# Mutating a nanobody against bacterial thioredoxin

Target, bacterial thioredoxin: MPVLVDAWAAWCGPCKMIAPVIDELAAEMAGRVRVAKLNVDENPMTASRYNLRSIPTLLLFKGGREADRIVGVHPKSEISRRLEQLIA

Starting nanobody, numbered sequentially along the chain: QVQLQESGGGLVQAGGSLRLSCAASGRTSGLLAMAWFRQTPGKEREFVAAISWRAGFTLYADSVKGRLTISRGNAKNTVSLQMNVLKPDDTAVYYCAAYDKRGGKEYEYWGQGTQVTVSS

A model of the two together, with the target as the first chain:
Amino acid sequence: MPVLVDAWAAWCGPCKMIAPVIDELAAEMAGRVRVAKLNVDENPMTASRYNLRSIPTLLLFKGGREADRIVGVHPKSEISRRLEQLIA
Amino acid sequence: QVQLQESGGGLVQAGGSLRLSCAASGRTSGLLAMAWFRQTPGKEREFVAAISWRAGFTLYADSVKGRLTISRGNAKNTVSLQMNVLKPDDTAVYYCAAYDKRGGKEYEYWGQGTQVTVSS
Repeated sequence: MPVLVDAWAAWCGPCKMIAPVIDELAAEMAGRVRVAKLNVDENPMTASRYNLRSIPTLLLFKGGREADRIVGVHPKSEISRRLEQLIA
Repeated sequence: QVQLQESGGGLVQAGGSLRLSCAASGRTSGLLAMAWFRQTPGKEREFVAAISWRAGFTLYADSVKGRLTISRGNAKNTVSLQMNVLKPDDTAVYYCAAYDKRGGKEYEYWGQGTQVTVSS
């Protein structure tokens, strides 16, 4: 099952703007995609392991490996399209 | 509980560079990020850039990407804003701000501001 990781921080305005979109996708794609959130201030080692340099960043995993990443704010349709590509 | 002091402002010709610095003192253990905002007379403060206090994650306004770089300063509890290829539109008072985990949804602490003037 593909995994979407939402890397965010409390001080990141754009991160807060996309959070509802990510929650919608989680509900819509339940059972097909797993959604997780990574607070980069609370998980600095994990953020470093994924070479995260900016936020917001969405990490897309398939088979335990990073298959794609989306840096910055993007429309829901673009995020959904990339997730559908991983499922297929 | 946190005091912020900006420095490095001044007059520079278009195309030139400046490096702003902000030093934080007081109870800094709860800070999550520091940021730069700017304001021209008669307008609202505009977000410029932010950096996480510990991990170095950055965020930039679209209007400054590629020209301005926020980083940790050389001194403890400082951040810097490297400003390159300056334009007259960059003329403003630049404010340092800090985001505290104990605060609400906004940057709680602010410096007094430092003037940057870019002449044509």

The structures and binding effects described here, however plausible, are computed predictions and were not measured.

## F57W+Y99A

With F57W+Y99A in place, predicted binding fell. In the starting nanobody, F57 in CDR2 lay against target W11, V40, A47 and L52 through S54, while Y99 in CDR3 covered target A10 and W11. The variant could not be placed reliably. Extra bulk at 57 or the missing ring at 99 could have been responsible, and the starting design was kept.

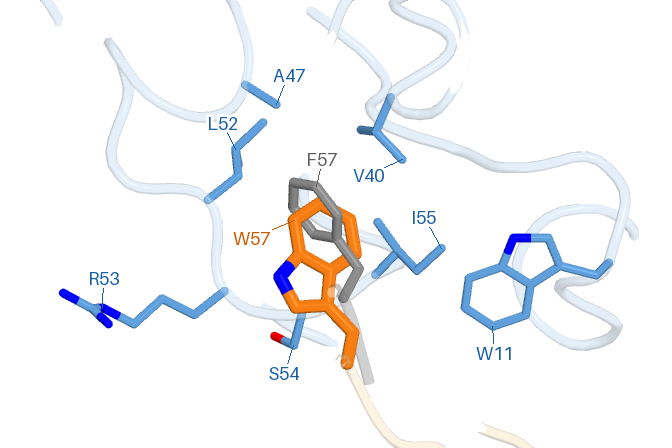
F57W near target W11, V40 and L52, with the old side chain gray, the new one orange and target residues blue. Each close-up shows one of several predicted models, with close polar atoms joined by dashes; a bond that most other predictions lack is treated as absent in the text.

## A50L+S52D+L59F+Y107E

Consider A50L+S52D+L59F+Y107E. Predicted affinity was sharply lowered, and the combination was dropped. Binder A50 and S52 had sat against target W11, Y107 had hydrogen-bonded to its backbone, and L59 had rested on target C12 and P14. No trustworthy complex emerged, perhaps because bulk and negative charge crowded a largely nonpolar tryptophan.

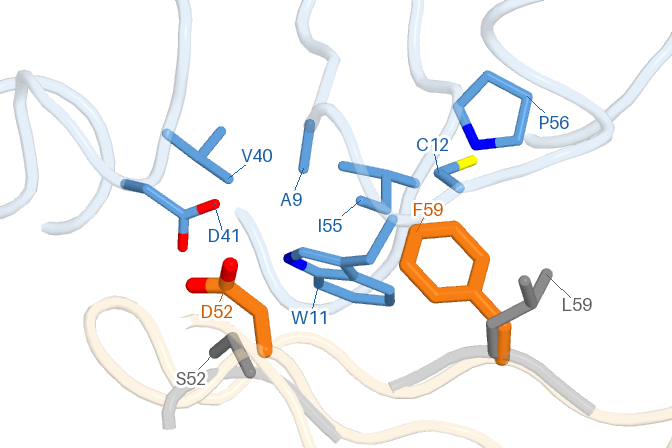
L59F and S52D, laid onto the earlier design's pose, near target W11, C12 and D41.

## L59Y+K105D

Relative to the best design so far, L59Y+K105D weakened the predicted association. The pair replaced the leucine on target C12 and P14 with a larger ring and reversed the charge of a CDR3 residue that only grazed target K16. An aspartate near a lysine might seem attractive, but the pose was too uncertain to show any pairing. Neither mutation was retained.

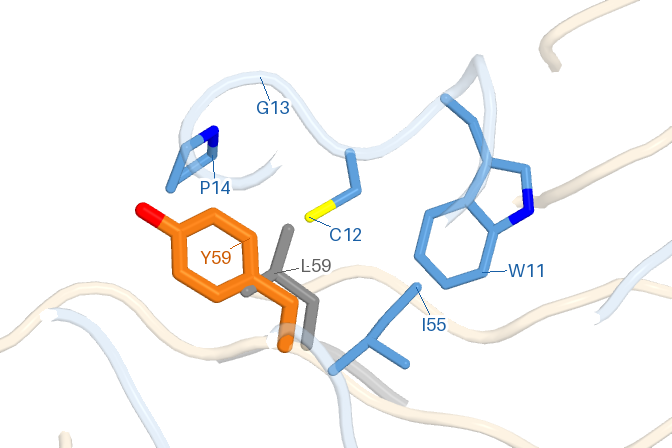
L59Y beside target W11, C12 and P14.

## L32W+S52W

For L32W+S52W, the predicted outlook was strongly negative. L32 in CDR1 had touched target D41, and the small binder S52 had lain against target W11. There may have been no room for a tryptophan at one or both sites, though the model settled on no pose that could show this.

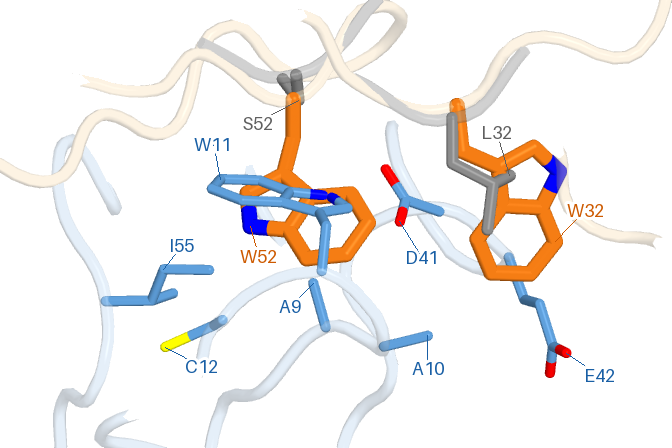
S52W and L32W, laid onto the earlier design's pose, near target W11 and D41.

## A33N+I51F

With A33N+I51F present, the nanobody's modelled hold loosened. Binder A33 had offered target W11 a methyl group, whereas I51 had hardly reached it. A larger, polar asparagine could suit that ring less well, but without a dependable pose the cause stayed open. The starting design remained the best so far.

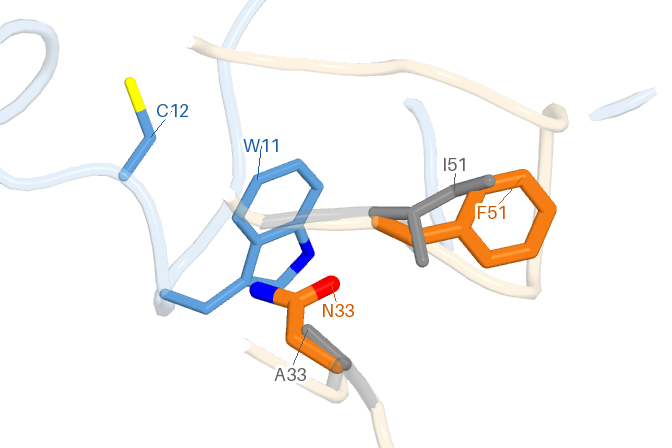
A33N and I51F, laid onto the earlier design's pose, with target W11 and C12.

## F57V+Y99F+R102G+E108Q

The F57V+Y99F+R102G+E108Q variant gained a great deal of predicted affinity and became the best design so far. Binder V57 gave up the phenylalanine's reach to target W11, V40 and A47, settling against target L52, S54 and I55. Nearby, binder R54 and A55 came to rest on target P44, suggesting that the smaller side chain let CDR2 seat differently.

F99 still covered target A10 and W11, so the tyrosine hydroxyl seemed dispensable, although binder Y107 lost its hydrogen bond to W11. Positions 102 and 108 made no lasting contact before or after. All four mutations were carried forward, and none could be credited alone.

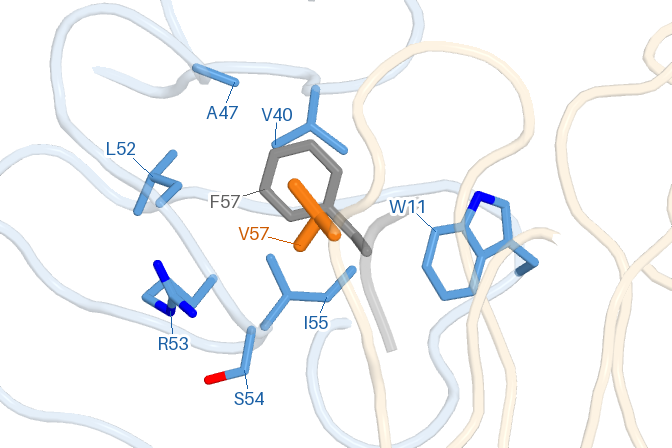
F57V among target W11, V40, L52, S54 and I55.

## L32N+Y107F

With L32N+Y107F in place, predicted binding rose, and both mutations were kept. Binder N32 stayed against target D41, plausibly a better polar neighbour for a carboxylate than leucine. Where Y107 had come only to brush target W11, F107 now pressed against it. Elsewhere, binder L59 also reached W11, and binder R54 gained a hydrogen bond to the D41 backbone.

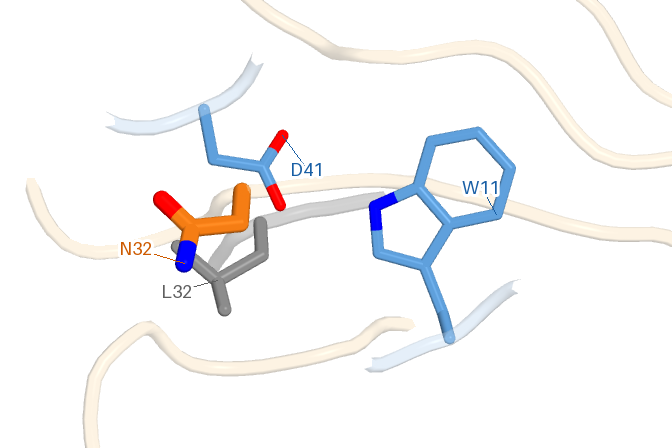
L32N with target D41 and W11.

## S52R+V57S

Consider S52R+V57S. Predicted affinity dropped steeply from the best design so far. A long, charged arginine replaced the serine beside target W11, and a polar serine replaced the valine against target L52, S54 and I55. Crowding and lost hydrophobic contact were both plausible, but no reliable pose was found.

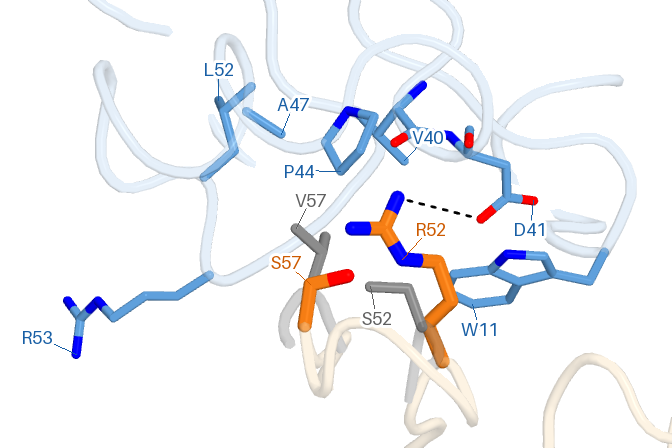
S52R and V57S near target W11, D41 and L52.

## I51F+S52I

I51F+S52I greatly weakened the predicted association and left the binding geometry unresolved. Isoleucine added no charge beside target W11, hinting that size alone could matter at binder position 52. However, I51F, at the fringe of the contact, had also appeared in an earlier unfavorable pair and could share the blame.

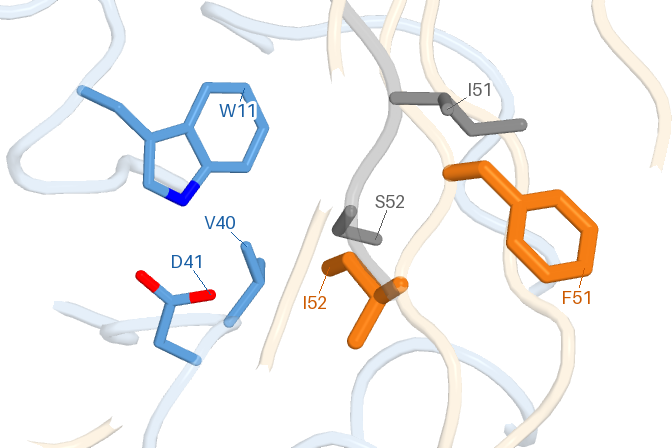
S52I and I51F near target W11, V40 and D41.

## L59K+F107Y

For L59K+F107Y, the computed outlook was markedly negative, with no convincing placement on the target. Lysine brought a charge to the nonpolar patch of target W11, C12 and P14 that leucine had covered. Tyrosine restored a hydroxyl to the ring against W11, undoing half of the last accepted pair. Both were discarded.

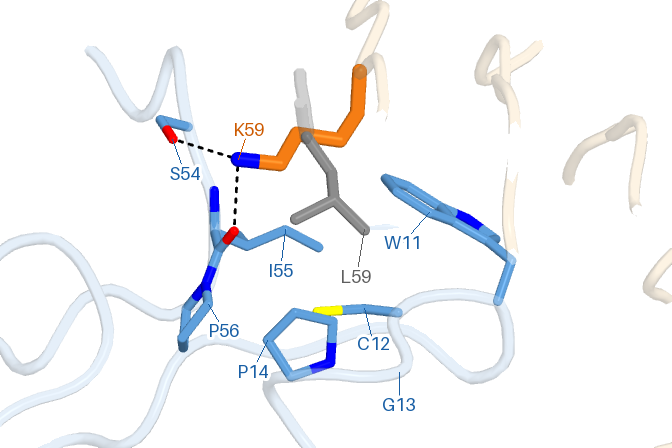
L59K beside target W11, C12 and P14.

## G56A+L59N

With G56A+L59N present, the predicted hold loosened considerably. Binder A56 only skimmed target L52 and R53, much as glycine had skimmed R53. N59 formed a hydrogen bond to the backbone of target I55 but gave up the leucine's contacts with W11, C12 and P14. That was probably a poor trade, although replacing glycine may also have strained CDR2.

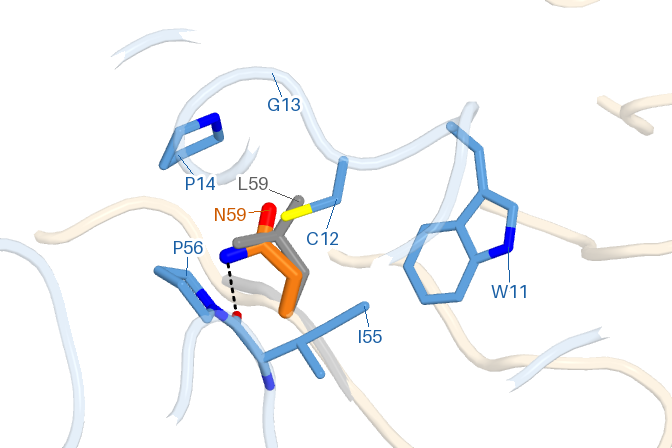
L59N with target W11, C12, P14 and I55.

## R54F+T58L+F99M+F107I

The R54F+T58L+F99M+F107I variant lost much predicted affinity and was set aside. Binder F54 still lay on target P44 but lacked the arginine's hydrogen bond to the D41 backbone. L58 kept its main-chain pairing with target R53 and I55, yet lost the bond to the R53 backbone that the threonine hydroxyl had presumably supplied.

In CDR3, M99 held target W11 but released A10, and I107 made no stable contact. A new contact between binder V57 and target V40 evidently did not make up for these losses.

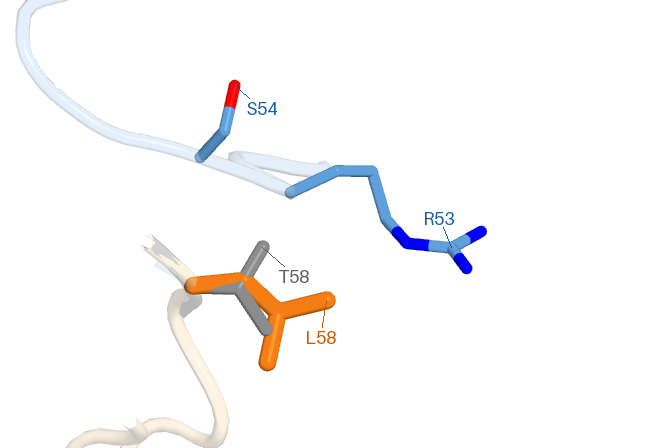
T58L beside target R53 and S54.

## G56Q+V57W

With G56Q+V57W in place, predicted binding fell far below the best design so far. Binder G56 had lain at the edge of target R53, and V57 against target L52, S54 and I55. Both replacements added bulk to this part of CDR2, which may have prevented it from seating. The pose was too doubtful to tell.

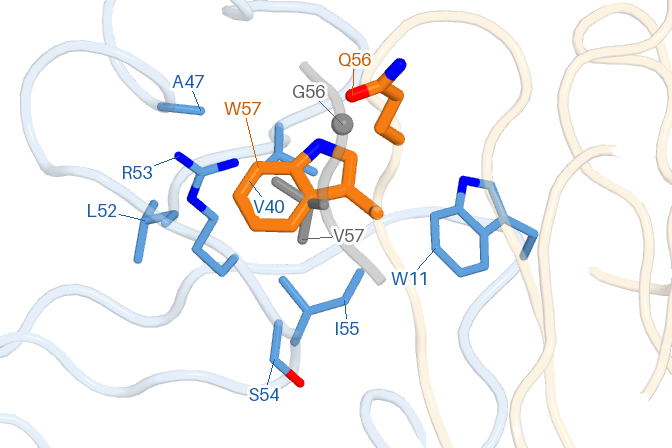
V57W and G56Q near target L52, R53, S54 and I55.

## V57F+T58Y

Consider V57F+T58Y. Predicted affinity was again greatly lowered. The restored phenylalanine reached target V40 and A47, but Y58 lost the threonine's hydrogen bonds to target R53 and I55, and binder R54 and A55 lifted off target P44. Binder K105 gained a backbone hydrogen bond to target K16, apparently too little to offset the displaced CDR2. V57 and T58 stayed.

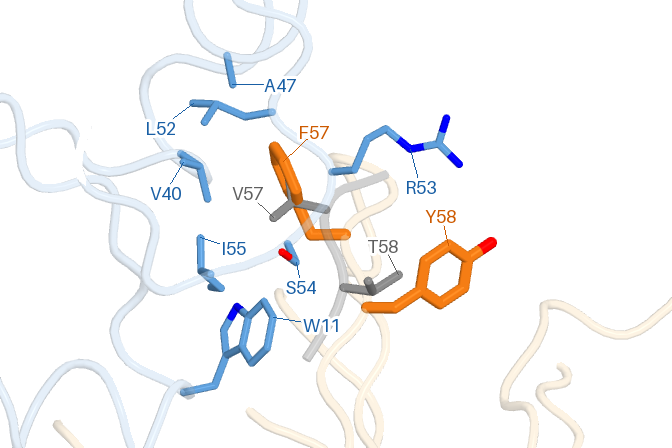
V57F and T58Y near target V40, A47, R53 and I55.

## W53L+G104D

W53L+G104D strengthened the predicted association, giving a new best design so far. Binder G104 had merely brushed target A10, whereas D104 formed a salt bridge with K16 on a target helix. Its neighbour K105 gained a main-chain hydrogen bond with A10, while binder S52 eased away from target W11. Binder position 53 had no persistent contact with either side chain, making the aspartate the likelier contributor, though it was not tested alone.

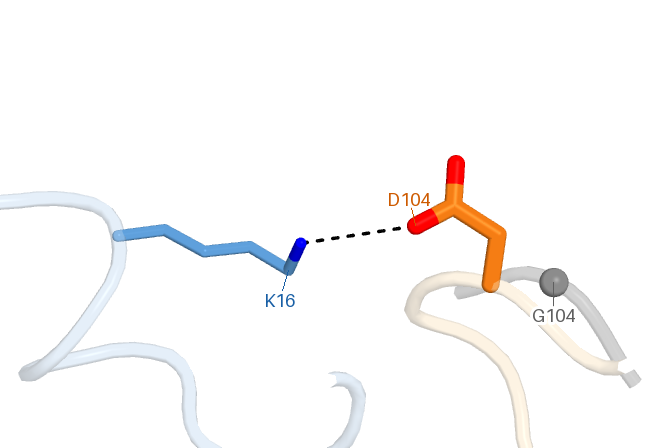
G104D with target K16.

## S52T+D104Q

For S52T+D104Q, the predicted outlook was negative. Binder T52 regained contact with target W11, and L59 reached target I55. Neutral Q104, however, could not keep the salt bridge, and binder K105 lost both its hydrogen bond to target A10 and its contact with K16. The CDR3 losses seemed to outweigh the added packing, and the pair was dropped.

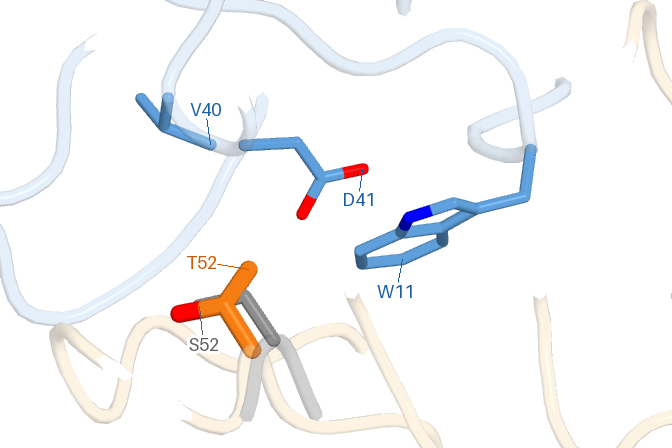
S52T near target W11, V40 and D41.

## F99L+D104S

With F99L+D104S present, the modelled hold loosened. Binder L99 touched target W11 but no longer A10, like methionine before it. S104 lost the salt bridge to target K16, and the main-chain bond between binder K105 and target A10 disappeared again. This supported a role for the aspartate in anchoring CDR3, although the lost ring may also have mattered.

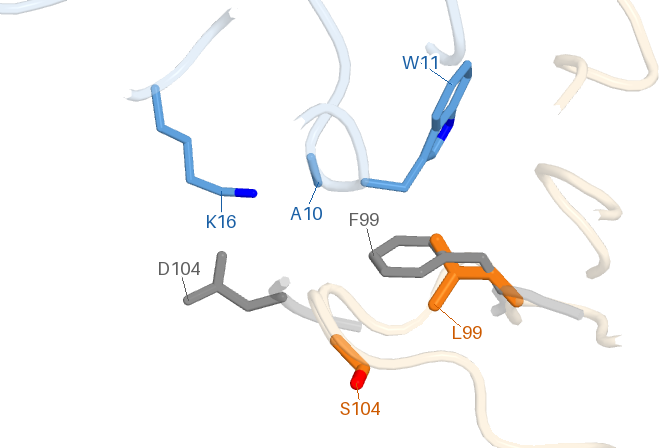
F99L and D104S with target A10, W11 and K16.

## The final design

The best design overall carried L32N+W53L+F57V+Y99F+R102G+G104D+Y107F+E108Q. It was predicted to bind far better than the starting nanobody, with a confidently modelled interface.

Final sequence: QVQLQESGGGLVQAGGSLRLSCAASGRTSGLNAMAWFRQTPGKEREFVAAISLRAGVTLYADSVKGRLTISRGNAKNTVSLQMNVLKPDDTAVYYCAAFDKGGDKEFQYWGQGTQVTVSS

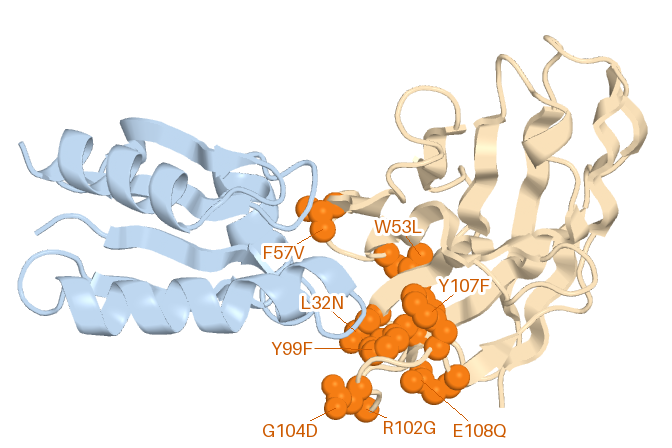
The final complex, with the target pale blue, the nanobody pale orange and side chains differing from the start as orange spheres.

## What this target wants from a binder

The predictions favored a largely nonpolar cradle around target W11: small A33 and A50, phenylalanines at 99 and 107, and a leucine at 59 that also covered target C12 and P14. Along the target loop from L52 to I55, they favored a compact hydrophobic valine at binder 57 and a threonine at 58 hydrogen-bonding to the backbone. Binder R54 and A55 rested on target P44, with R54 and polar N32 meeting target D41. In CDR3, they favored an aspartate at 104 paired with target K16, alongside the main-chain bond from K105 to target A10.

The predictions disfavored designs with anything larger than serine at binder 52, replacement of G56 or T58, aromatic or polar residues at 59, bulky rings or serine at 57, nonaromatic residues at 99 or 107, or loss of the charge at 104. Every design changed several residues together, so these preferences remain inferences from combinations.